# Reading a lysine-rich binding site, one antibody change at a time

One glutamate near the target's C-terminal end stands out, because most of the charged residues around it are lysines. A good binder has to satisfy that acid, tolerate the lysines and cover the greasy patches between them. The target is a DUF6985 domain-containing protein from Bacillota, and the binder is an antibody Fv, a heavy-chain and a light-chain variable domain. Every structure and every effect described here is computed, judged by how a structure prediction model scores the interface, and nothing has been measured.

Target sequence: MNKQKIKIWGRSFDLPVMIKEYDNNGATDVQKDACSKMGDGSILWDSSKDGVEKYIIKNGLKENGIKEVDNIFKYVMPKSIYIPQTSKRTVGILCDYKFDKEHGLAIVFENEKYKKVGLEDIII

Starting antibody, heavy chain then light chain: VH: EVQLLESGGGLVQPGGSLRLSCAASGFTLSRYIMNWVRQAPGKGLEWVSSIISLVGFIYYADSVKGRFTISRDNSKNTLYLQMNSLRAEDTAVYYCAGKKLFGNRVVWGQGTTVTVSS VL: DIQMTQSPSSLSASVGDRVTITCRSSQRDIKHVNWYQQKPGKAPKLLIFVVDWLQSGVPSRFRGSGSETDFTLTISGLQPEDSATYYCQQDLDFPYTFGGGTKVEIK

Computed backbone of the complex, before any changes:
């Protein structure tokens, strides 16, 4: 399994990369381009930090009496990178998520910009 | 209620074949990593094989590569393990287990026993 | 391949005791470490995932911890129903690997 090193929110990970393919046609040029532009630089990945923190406050921490995030990794743990087959260069960081244990949490980037965070259905 | 139910275990001679089935109910396989995990009598847990349903990636333990084949039938919501060229050391309880690709939902079957003996 | 080395292989303790089971990984800073409980004749039950996140419905006397290569499962206030074999497991990278197990017996 291919792996990609990333640095996100101050921590380094070496994550497996899952590329969605259909009917043995292999990865598309858009998917290959997404992989090549992914890089290991933290600027892209860190751009998600505010959005993810707001999400977990709204969807977990508030119900447990916690209003601020001091360590995002107490609640969100990256597990893999997913590249769907879409018309845009799309990368998802798939994470285990403390407060929705069934669905986890997906962080979506399009064209090398943070786009959104949510449960698995936003990218799968 | 989510469940996994294994079947197809039994007594088989060395060199023989068996096909294990694992029927899923209460969920679909598509969002899960589906696994076969075995446990020899009096021993620990050993991972055997996985299929990542989302991307169709398949993995095997070195001890079973070339002899075992994992597969699924989405229309029957069923996972399979075709076991060929069986050896005495393949004797174990075989568990089917599903883990959400991300998230922590884990489902285990109750196991099916495979005995490889002359 | 990531090896998970678990110790002790067995232990015996009294109701109310604090017990600690350790697991060492051959690779540093893996974060997807799970703990399972298995009773005789039953399938494994997930207790803890992502090192220290407690699974729903698991008593709070179970606690996970660890960093770098060393991970622990702690049972504070051991109960009779905690008699079982415990396994650590990593599910970050294939092949998935389990520790050798720790059998916990009540005196």

Residues are numbered sequentially along each chain, not by an antibody scheme. The glutamate is target Glu120. In the starting model, heavy-chain Arg31 and Lys100 pair with it, while heavy-chain Phe102 fills a pocket beside it, lined by target Leu94, Leu105 and Ile124. The second heavy-chain loop lies over target Met1 and Met18. The light chain covers Met77, Lys79 and the strand around Asp96. Each trial below starts from the working design, meaning the best one so far.

## Trial 1: light-chain Asp29 to Asn

Changing light-chain Asp29 to Asn, in the first light-chain loop, is predicted to improve binding, so the change is kept. Asp29 has no steady contact with the target. Asn29 forms a side-chain hydrogen bond to the backbone of target Ser12. The likely reason is this added bond, made by a side chain that no longer carries a negative charge.

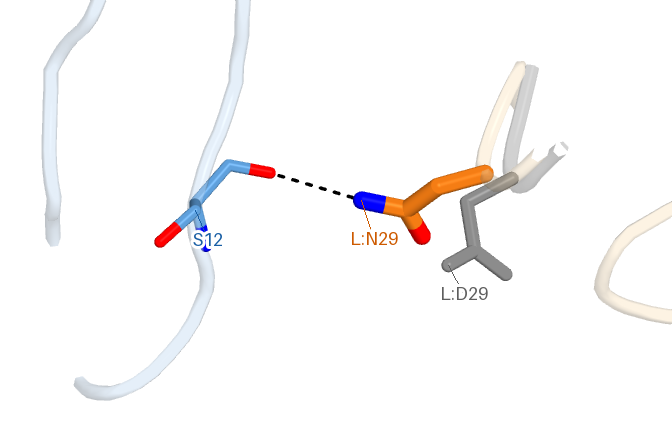
Light-chain Asp29 to Asn beside target Ser12, with the old side chain in gray, the new one in orange and the target in blue. The close-ups each come from a single predicted structure, whose polar contacts are dashed; the text follows the consensus of the predictions, so the two can differ.

## Trial 2: heavy-chain Arg31 to Leu

Heavy-chain Arg31 to Leu is predicted to impair binding severely, and the working design stays put. Arg31, in the first heavy-chain loop, forms salt bridges with target Glu120 and Asp121 and rests against Ile124. The model gives no trustworthy placement for Leu31, so its contacts can't be described. Leucine has no charge to offer two acids, which probably accounts for much of the loss.

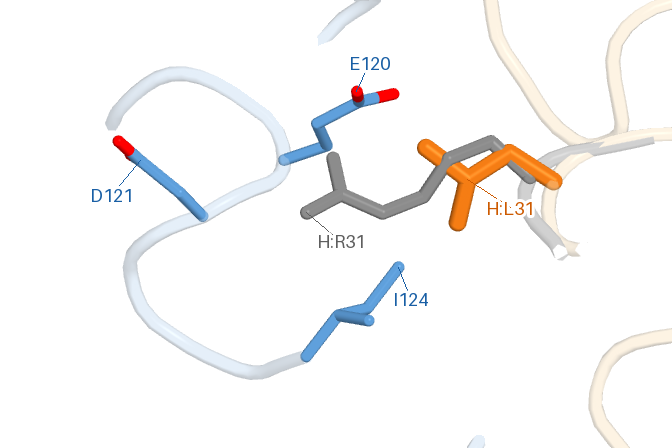
Heavy-chain Arg31 to Leu near target Glu120, Asp121 and Ile124.

## Trial 3: heavy-chain Lys100 to Tyr, with light-chain His32 to Gln

Together, heavy-chain Lys100 to Tyr and light-chain His32 to Gln are expected to hurt binding, and neither is kept. Lys100 has a salt bridge with target Glu120 and a hydrogen bond to the backbone of Glu102. Tyr100 keeps only Glu120, through a hydrogen bond and surface contact. His32 lies against Met77, Lys79 and Asp96 and hydrogen-bonds to Asp96 and the Pro78 backbone, whereas Gln32 merely grazes that area. Heavy-chain Arg31 also lets go of Glu120 and Asp121, despite new contacts to Lys20 and Lys79 elsewhere. Lost charge pairing may matter, but the two changes can't be separated.

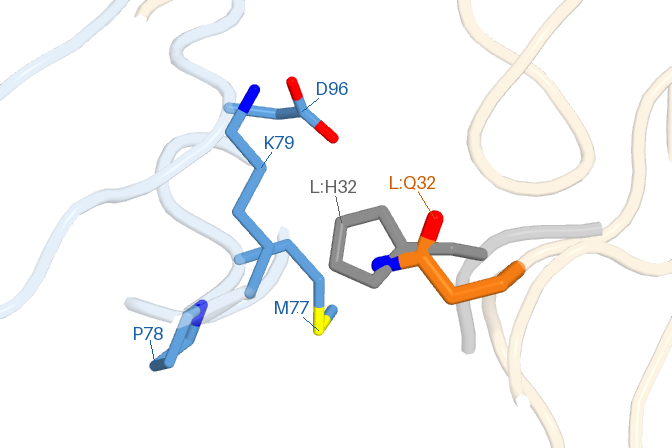
Light-chain His32 to Gln near target Met77, Pro78, Lys79 and Asp96.

## Trial 4: heavy-chain Leu101 to Val, with light-chain His32 to Trp

The pair heavy-chain Leu101 to Val and light-chain His32 to Trp is predicted to impair binding by a wide margin, so it is dropped. Leu101 sits against target Met18 and Leu94, while Val101 only brushes Met18. Trp32 gains contact with Phe13 and still covers Met77 and Lys79, but both of histidine's hydrogen bonds disappear. Tryptophan's bulk may fit poorly where histidine made polar contacts, though the shared result doesn't show which change does the harm.

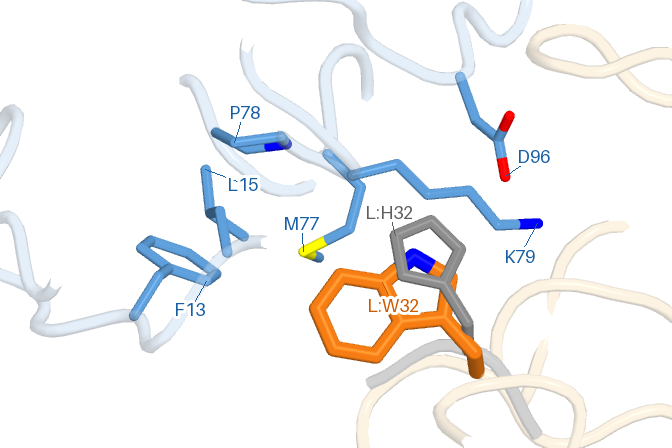
Light-chain His32 to Trp near target Phe13, Leu15, Met77, Pro78, Lys79 and Asp96.

## Trial 5: heavy-chain Lys100 to Ser

Heavy-chain Lys100 to Ser, made alone, is expected to hurt binding badly, and the lysine stays. Its salt bridge with target Glu120 and its bond to the Glu102 backbone both vanish. Ser100 offers only a backbone hydrogen bond to Lys79. Nearby residues pick up new backbone bonds, but heavy-chain Ile52 loses Met18 and Leu54 loses Ile124. The short, uncharged serine probably can't replace what lysine does for Glu120.

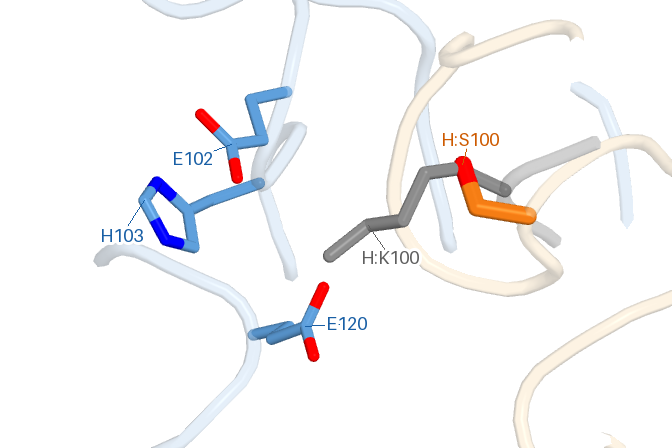
Heavy-chain Lys100 to Ser near target Glu102, His103 and Glu120.

## Trial 6: heavy-chain Asn104 to Leu

Heavy-chain Asn104 to Leu is predicted to impair binding, so asparagine remains. The backbone-to-backbone hydrogen bond with target Lys101 survives, and Leu104 even adds contact with Asp96 and Lys101. Light-chain Trp53 and Gln55 gain hydrogen bonds as well. The contacts therefore don't explain the decline, although a greasy side chain among charged ones is a plausible mismatch.

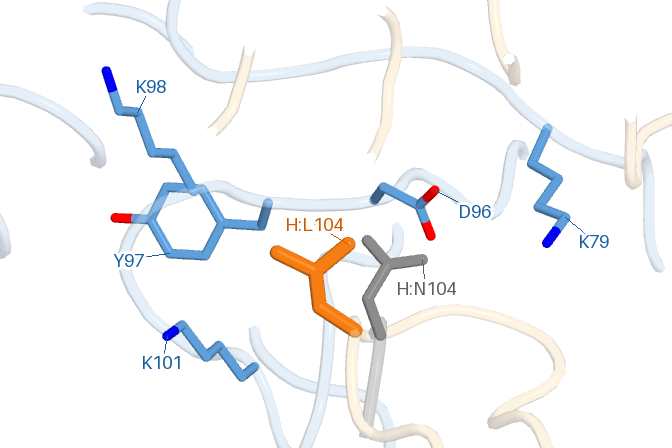
Heavy-chain Asn104 to Leu near target Lys79, Asp96, Tyr97, Lys98 and Lys101.

## Trial 7: heavy-chain Phe102 to Trp, with light-chain Phe49 to Leu

Heavy-chain Phe102 to Trp combined with light-chain Phe49 to Leu is expected to hurt binding greatly, and both are discarded. Phe102 fills the pocket formed by target Leu94, Cys95, Gly104, Leu105, Ala106, Glu120 and Ile124. Phe49 lies against Lys101. Neither replacement has a position the model can vouch for. A larger ring may overfill the pocket, but this trial can't tell that apart from the loss of Phe49.

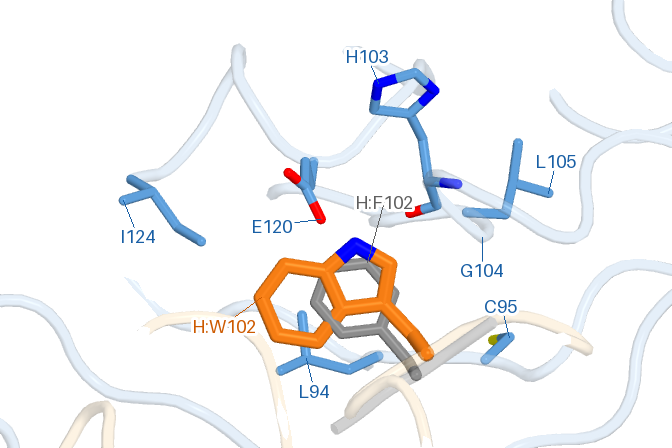
Heavy-chain Phe102 to Trp near target Leu94, Cys95, His103, Gly104, Leu105, Glu120 and Ile124.

## Trial 8: heavy-chain Arg31 to Ile and Asn104 to Phe

Two heavy-chain changes, Arg31 to Ile and Asn104 to Phe, are together predicted to impair binding heavily, leaving the working design as it is. Arg31 again gives up its pairing with target Glu120 and Asp121, and Asn104 starts from its backbone bond with Lys101. Both new side chains are placed too uncertainly to interpret. Losing the arginine's charge probably contributes, as Arg31 to Leu is costly by itself; the share owed to Phe104 is unknown.

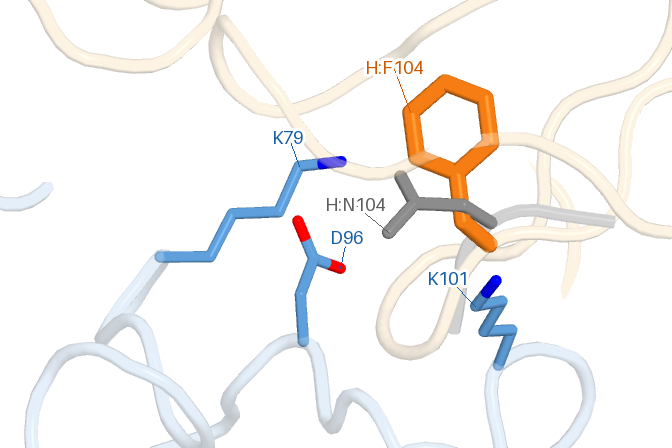
Heavy-chain Asn104 to Phe near target Lys79, Asp96 and Lys101.

## Trial 9: heavy-chain Phe57 to Met, with light-chain Lys31 to His

Heavy-chain Phe57 to Met and light-chain Lys31 to His are jointly predicted to improve binding, and both enter the working design. Residue 57 has only faint contact either way: Phe57 with target Val17, Met18 and Ile19, Met57 with Met1. On the light chain, Lys31 sits close to Arg11, a like charge. His31 instead covers Phe13 and Met77 and hydrogen-bonds to the Pro78 backbone. Relief of that repulsion may help, though the pair was never split.

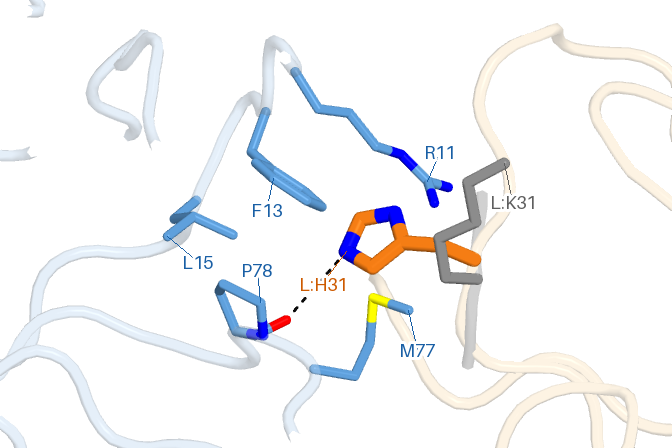
Light-chain Lys31 to His near target Arg11, Phe13, Leu15, Met77 and Pro78.

## Trial 10: heavy-chain Leu101 to Val and Phe102 to Leu

The heavy-chain pair Leu101 to Val and Phe102 to Leu is expected to help binding, and both changes are carried forward. Val101 still rests on target Met18. Leu102 keeps Leu94, Cys95, Gly104, Leu105 and Glu120 but gives up Ile124. Heavy-chain Val55 gains Ile19, while Lys100 loses its bond to the Glu102 backbone and Gly103 its backbone bond to Asp96. Contacts thin out overall, so they don't explain the gain; smaller greasy side chains may simply fit more easily.

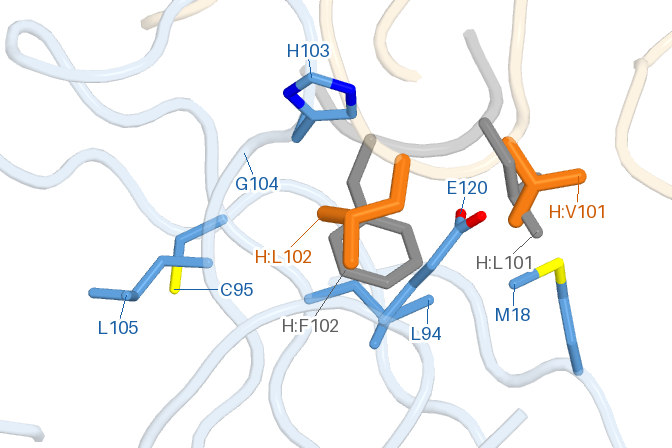
Heavy-chain Leu101 to Val and Phe102 to Leu near target Met18, Leu94, Cys95, His103, Gly104, Leu105 and Glu120.

## Trial 11: heavy-chain Val101 to Lys

Heavy-chain Val101 to Lys is predicted to impair binding severely, so valine stays. Val101 lies against target Met18, and Lys101 has no reliable modelled position. A charged side chain is probably a poor partner for that greasy methionine.

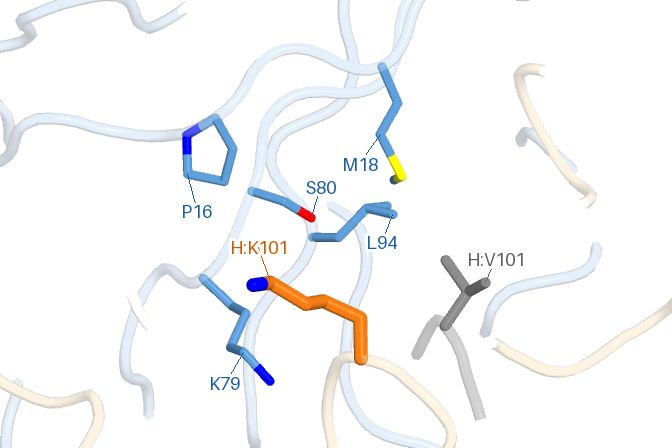
Heavy-chain Val101 to Lys, superimposed on the earlier design's pose, near target Pro16, Met18, Lys79, Ser80 and Leu94.

## Trial 12: heavy-chain Arg31 to Ile and Leu54 to Arg

Heavy-chain Arg31 to Ile, made with Leu54 to Arg, is expected to hurt binding badly, and the working design is unchanged. Arg31 pairs with target Glu120 and Asp121. Leu54 covers Tyr82 and Ile124, and its backbone bonds to Lys20. Neither replacement is placed dependably. The combination removes positive charge near the acids and adds it near a lysine, a likely mismatch, but the two effects aren't separated.

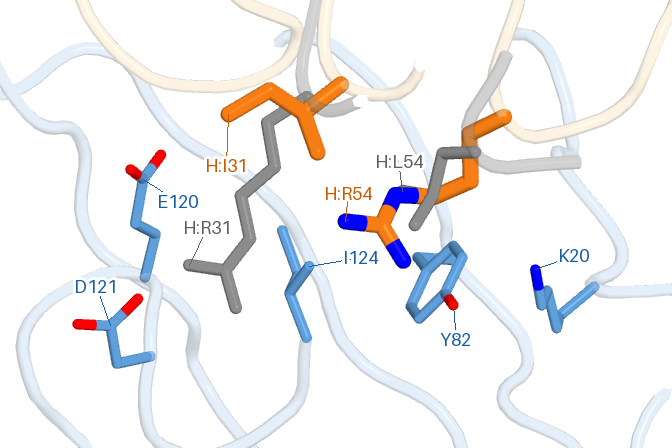
Heavy-chain Leu54 to Arg and Arg31 to Ile near target Lys20, Tyr82, Glu120, Asp121 and Ile124.

## Trial 13: heavy-chain Ile52 to Leu and Leu102 to Tyr

Heavy-chain Ile52 to Leu and Leu102 to Tyr together are predicted to impair binding strongly, and neither is adopted. Ile52 touches target Met18, and Leu102 occupies the pocket around Leu94, Leu105 and Glu120. The new side chains can't be located with confidence. Tyrosine brings more bulk and a polar hydroxyl to a mostly greasy pocket, a possible cause, although Ile52 to Leu may share the blame.

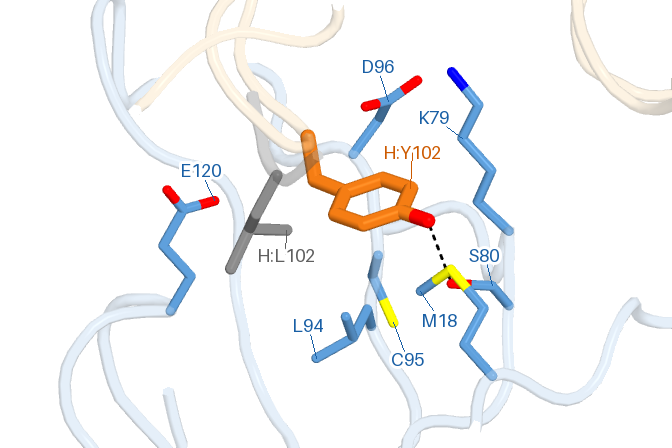
Heavy-chain Leu102 to Tyr near target Met18, Lys79, Ser80, Leu94, Cys95, Asp96 and Glu120.

## Trial 14: heavy-chain Lys100 to His

Heavy-chain Lys100 to His is predicted to improve binding, and histidine joins the working design. The salt bridge from Lys100 to target Glu120 becomes a hydrogen bond from His100. Heavy-chain Arg105 moves its salt bridge from Glu102 to Glu120, while bonding to the Glu102 backbone and resting on His103. Asn104 loses its side contact with Lys101. Plausibly, Glu120 is better served by histidine's polar bond and arginine's charge together.

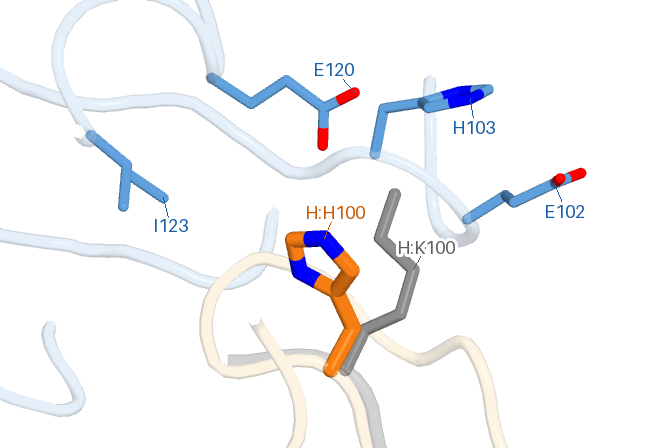
Heavy-chain Lys100 to His near target Glu102, His103, Glu120 and Ile123.

## Trial 15: heavy-chain Arg105 to Tyr

Heavy-chain Arg105 to Tyr is expected to hurt binding greatly, so arginine is retained. Tyr105 still lies against target Glu102 and gains a backbone-to-backbone bond with Lys101. It loses the salt bridge with Glu120, the bond to the Glu102 backbone and the contact with His103. Val101 also comes away from Met18. The missing positive charge is the likeliest reason, and new contacts by His100 and light-chain Trp53 don't make up for it.

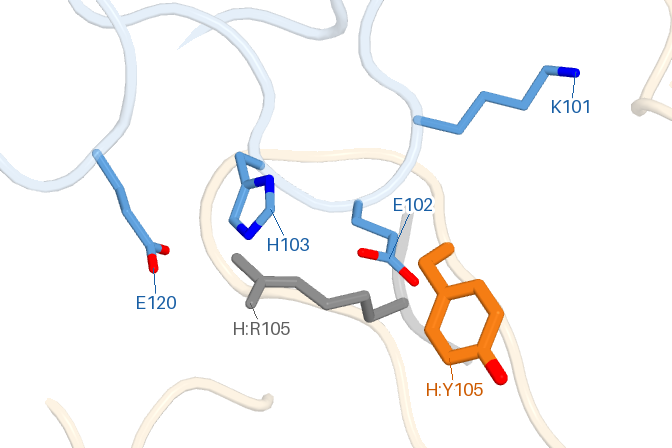
Heavy-chain Arg105 to Tyr near target Lys101, Glu102, His103 and Glu120.

## Trial 16: heavy-chain Val55 to Asn and Tyr59 to Gln

Heavy-chain Val55 to Asn and Tyr59 to Gln are together predicted to impair binding, and both are set aside. Val55 covers target Met18 and Ile19; Asn55 instead bonds to the Ile19 backbone and touches Glu21. Tyr59 rests on Met1, which Gln59 hardly reaches. Leu54 gains Met18 but loses its backbone bond to Lys20. Polar side chains probably suit these greasy surfaces less well, with the blame unassigned between the two.

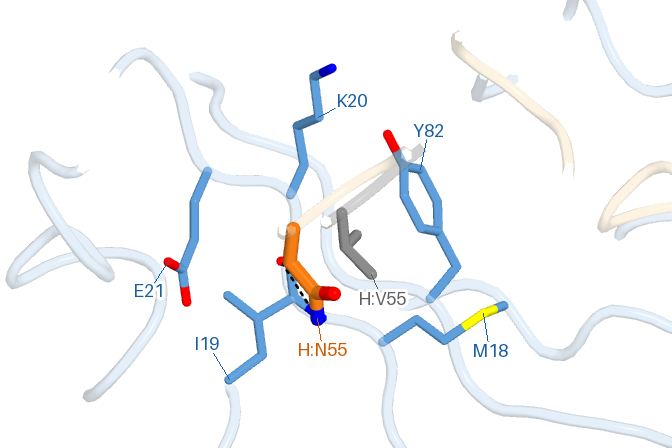
Heavy-chain Val55 to Asn near target Met18, Ile19, Lys20, Glu21 and Tyr82.

## Trial 17: heavy-chain Leu54 to Tyr

Heavy-chain Leu54 to Tyr is predicted to impair binding severely, and leucine stays. Tyr54 keeps target Tyr82 and adds Met18, yet the backbone bond to Lys20 is lost, and so is the bond from His100 to Glu120. The bulkier ring may push the loop out of place.

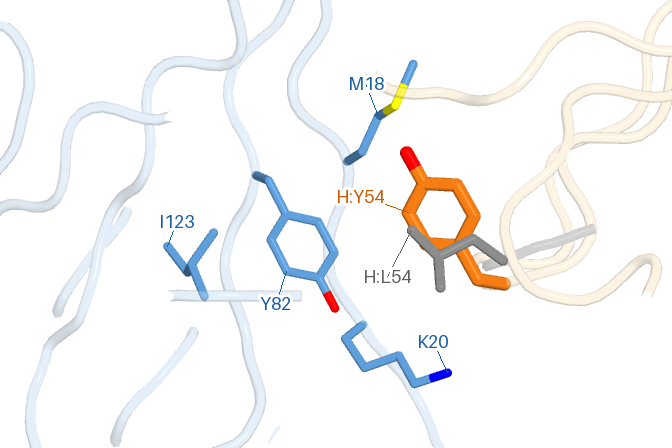
Heavy-chain Leu54 to Tyr near target Met18, Lys20, Tyr82 and Ile123.

## The final design

The best design is the one reached with heavy-chain Lys100 to His. It also carries light-chain Asp29 to Asn and Lys31 to His, and heavy-chain Phe57 to Met, Leu101 to Val and Phe102 to Leu. It is predicted to bind far better than the starting antibody, and its modelled interface is confident.

Final antibody, heavy chain then light chain: VH: EVQLLESGGGLVQPGGSLRLSCAASGFTLSRYIMNWVRQAPGKGLEWVSSIISLVGMIYYADSVKGRFTISRDNSKNTLYLQMNSLRAEDTAVYYCAGKHVLGNRVVWGQGTTVTVSS VL: DIQMTQSPSSLSASVGDRVTITCRSSQRNIHHVNWYQQKPGKAPKLLIFVVDWLQSGVPSRFRGSGSETDFTLTISGLQPEDSATYYCQQDLDFPYTFGGGTKVEIK

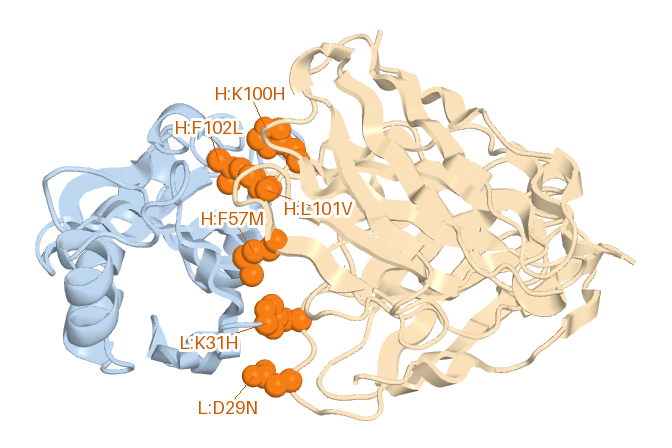
The whole final complex, with the target in pale blue, the antibody in pale orange and the side chains that differ from the start as orange spheres.

## What this target wants from a binder

Around target Glu120, the predictions favor positive charge backed by a polar partner. Heavy-chain Arg31 and Arg105 are each costly to replace with an uncharged side chain. At heavy-chain 100, histidine is favored over lysine, and serine does badly; tyrosine is tested only in a pair.

Over Met18 and the neighboring pocket, they favor compact, greasy side chains: valine at heavy-chain 101, where lysine fails, and leucine at 102. Tryptophan and tyrosine at 102 appear only in losing pairs, so their harm is likely but not isolated. Heavy-chain Leu54 is best left alone, since tyrosine there hurts by itself and arginine hurts in company. Val55 and Tyr59 also look worth keeping, with less certainty. Asn104 outperforms leucine beside Lys101.

On the light chain, Asn29 is favored for its bond to Ser12. His31 seems to suit the surface near Arg11 better than lysine, though its benefit is shared with Met57. His32 looks valuable for its polar contacts, as both replacements come in losing pairs. Light-chain Asp91 and Asp93 match Lys79 and Lys3 in charge, and Trp53 spans the strand around Tyr97, but no trial tests these three.

Above all, the predictions advise against removing positive charge near Glu120, adding it over Met18, or forcing bulk into heavy-chain position 54.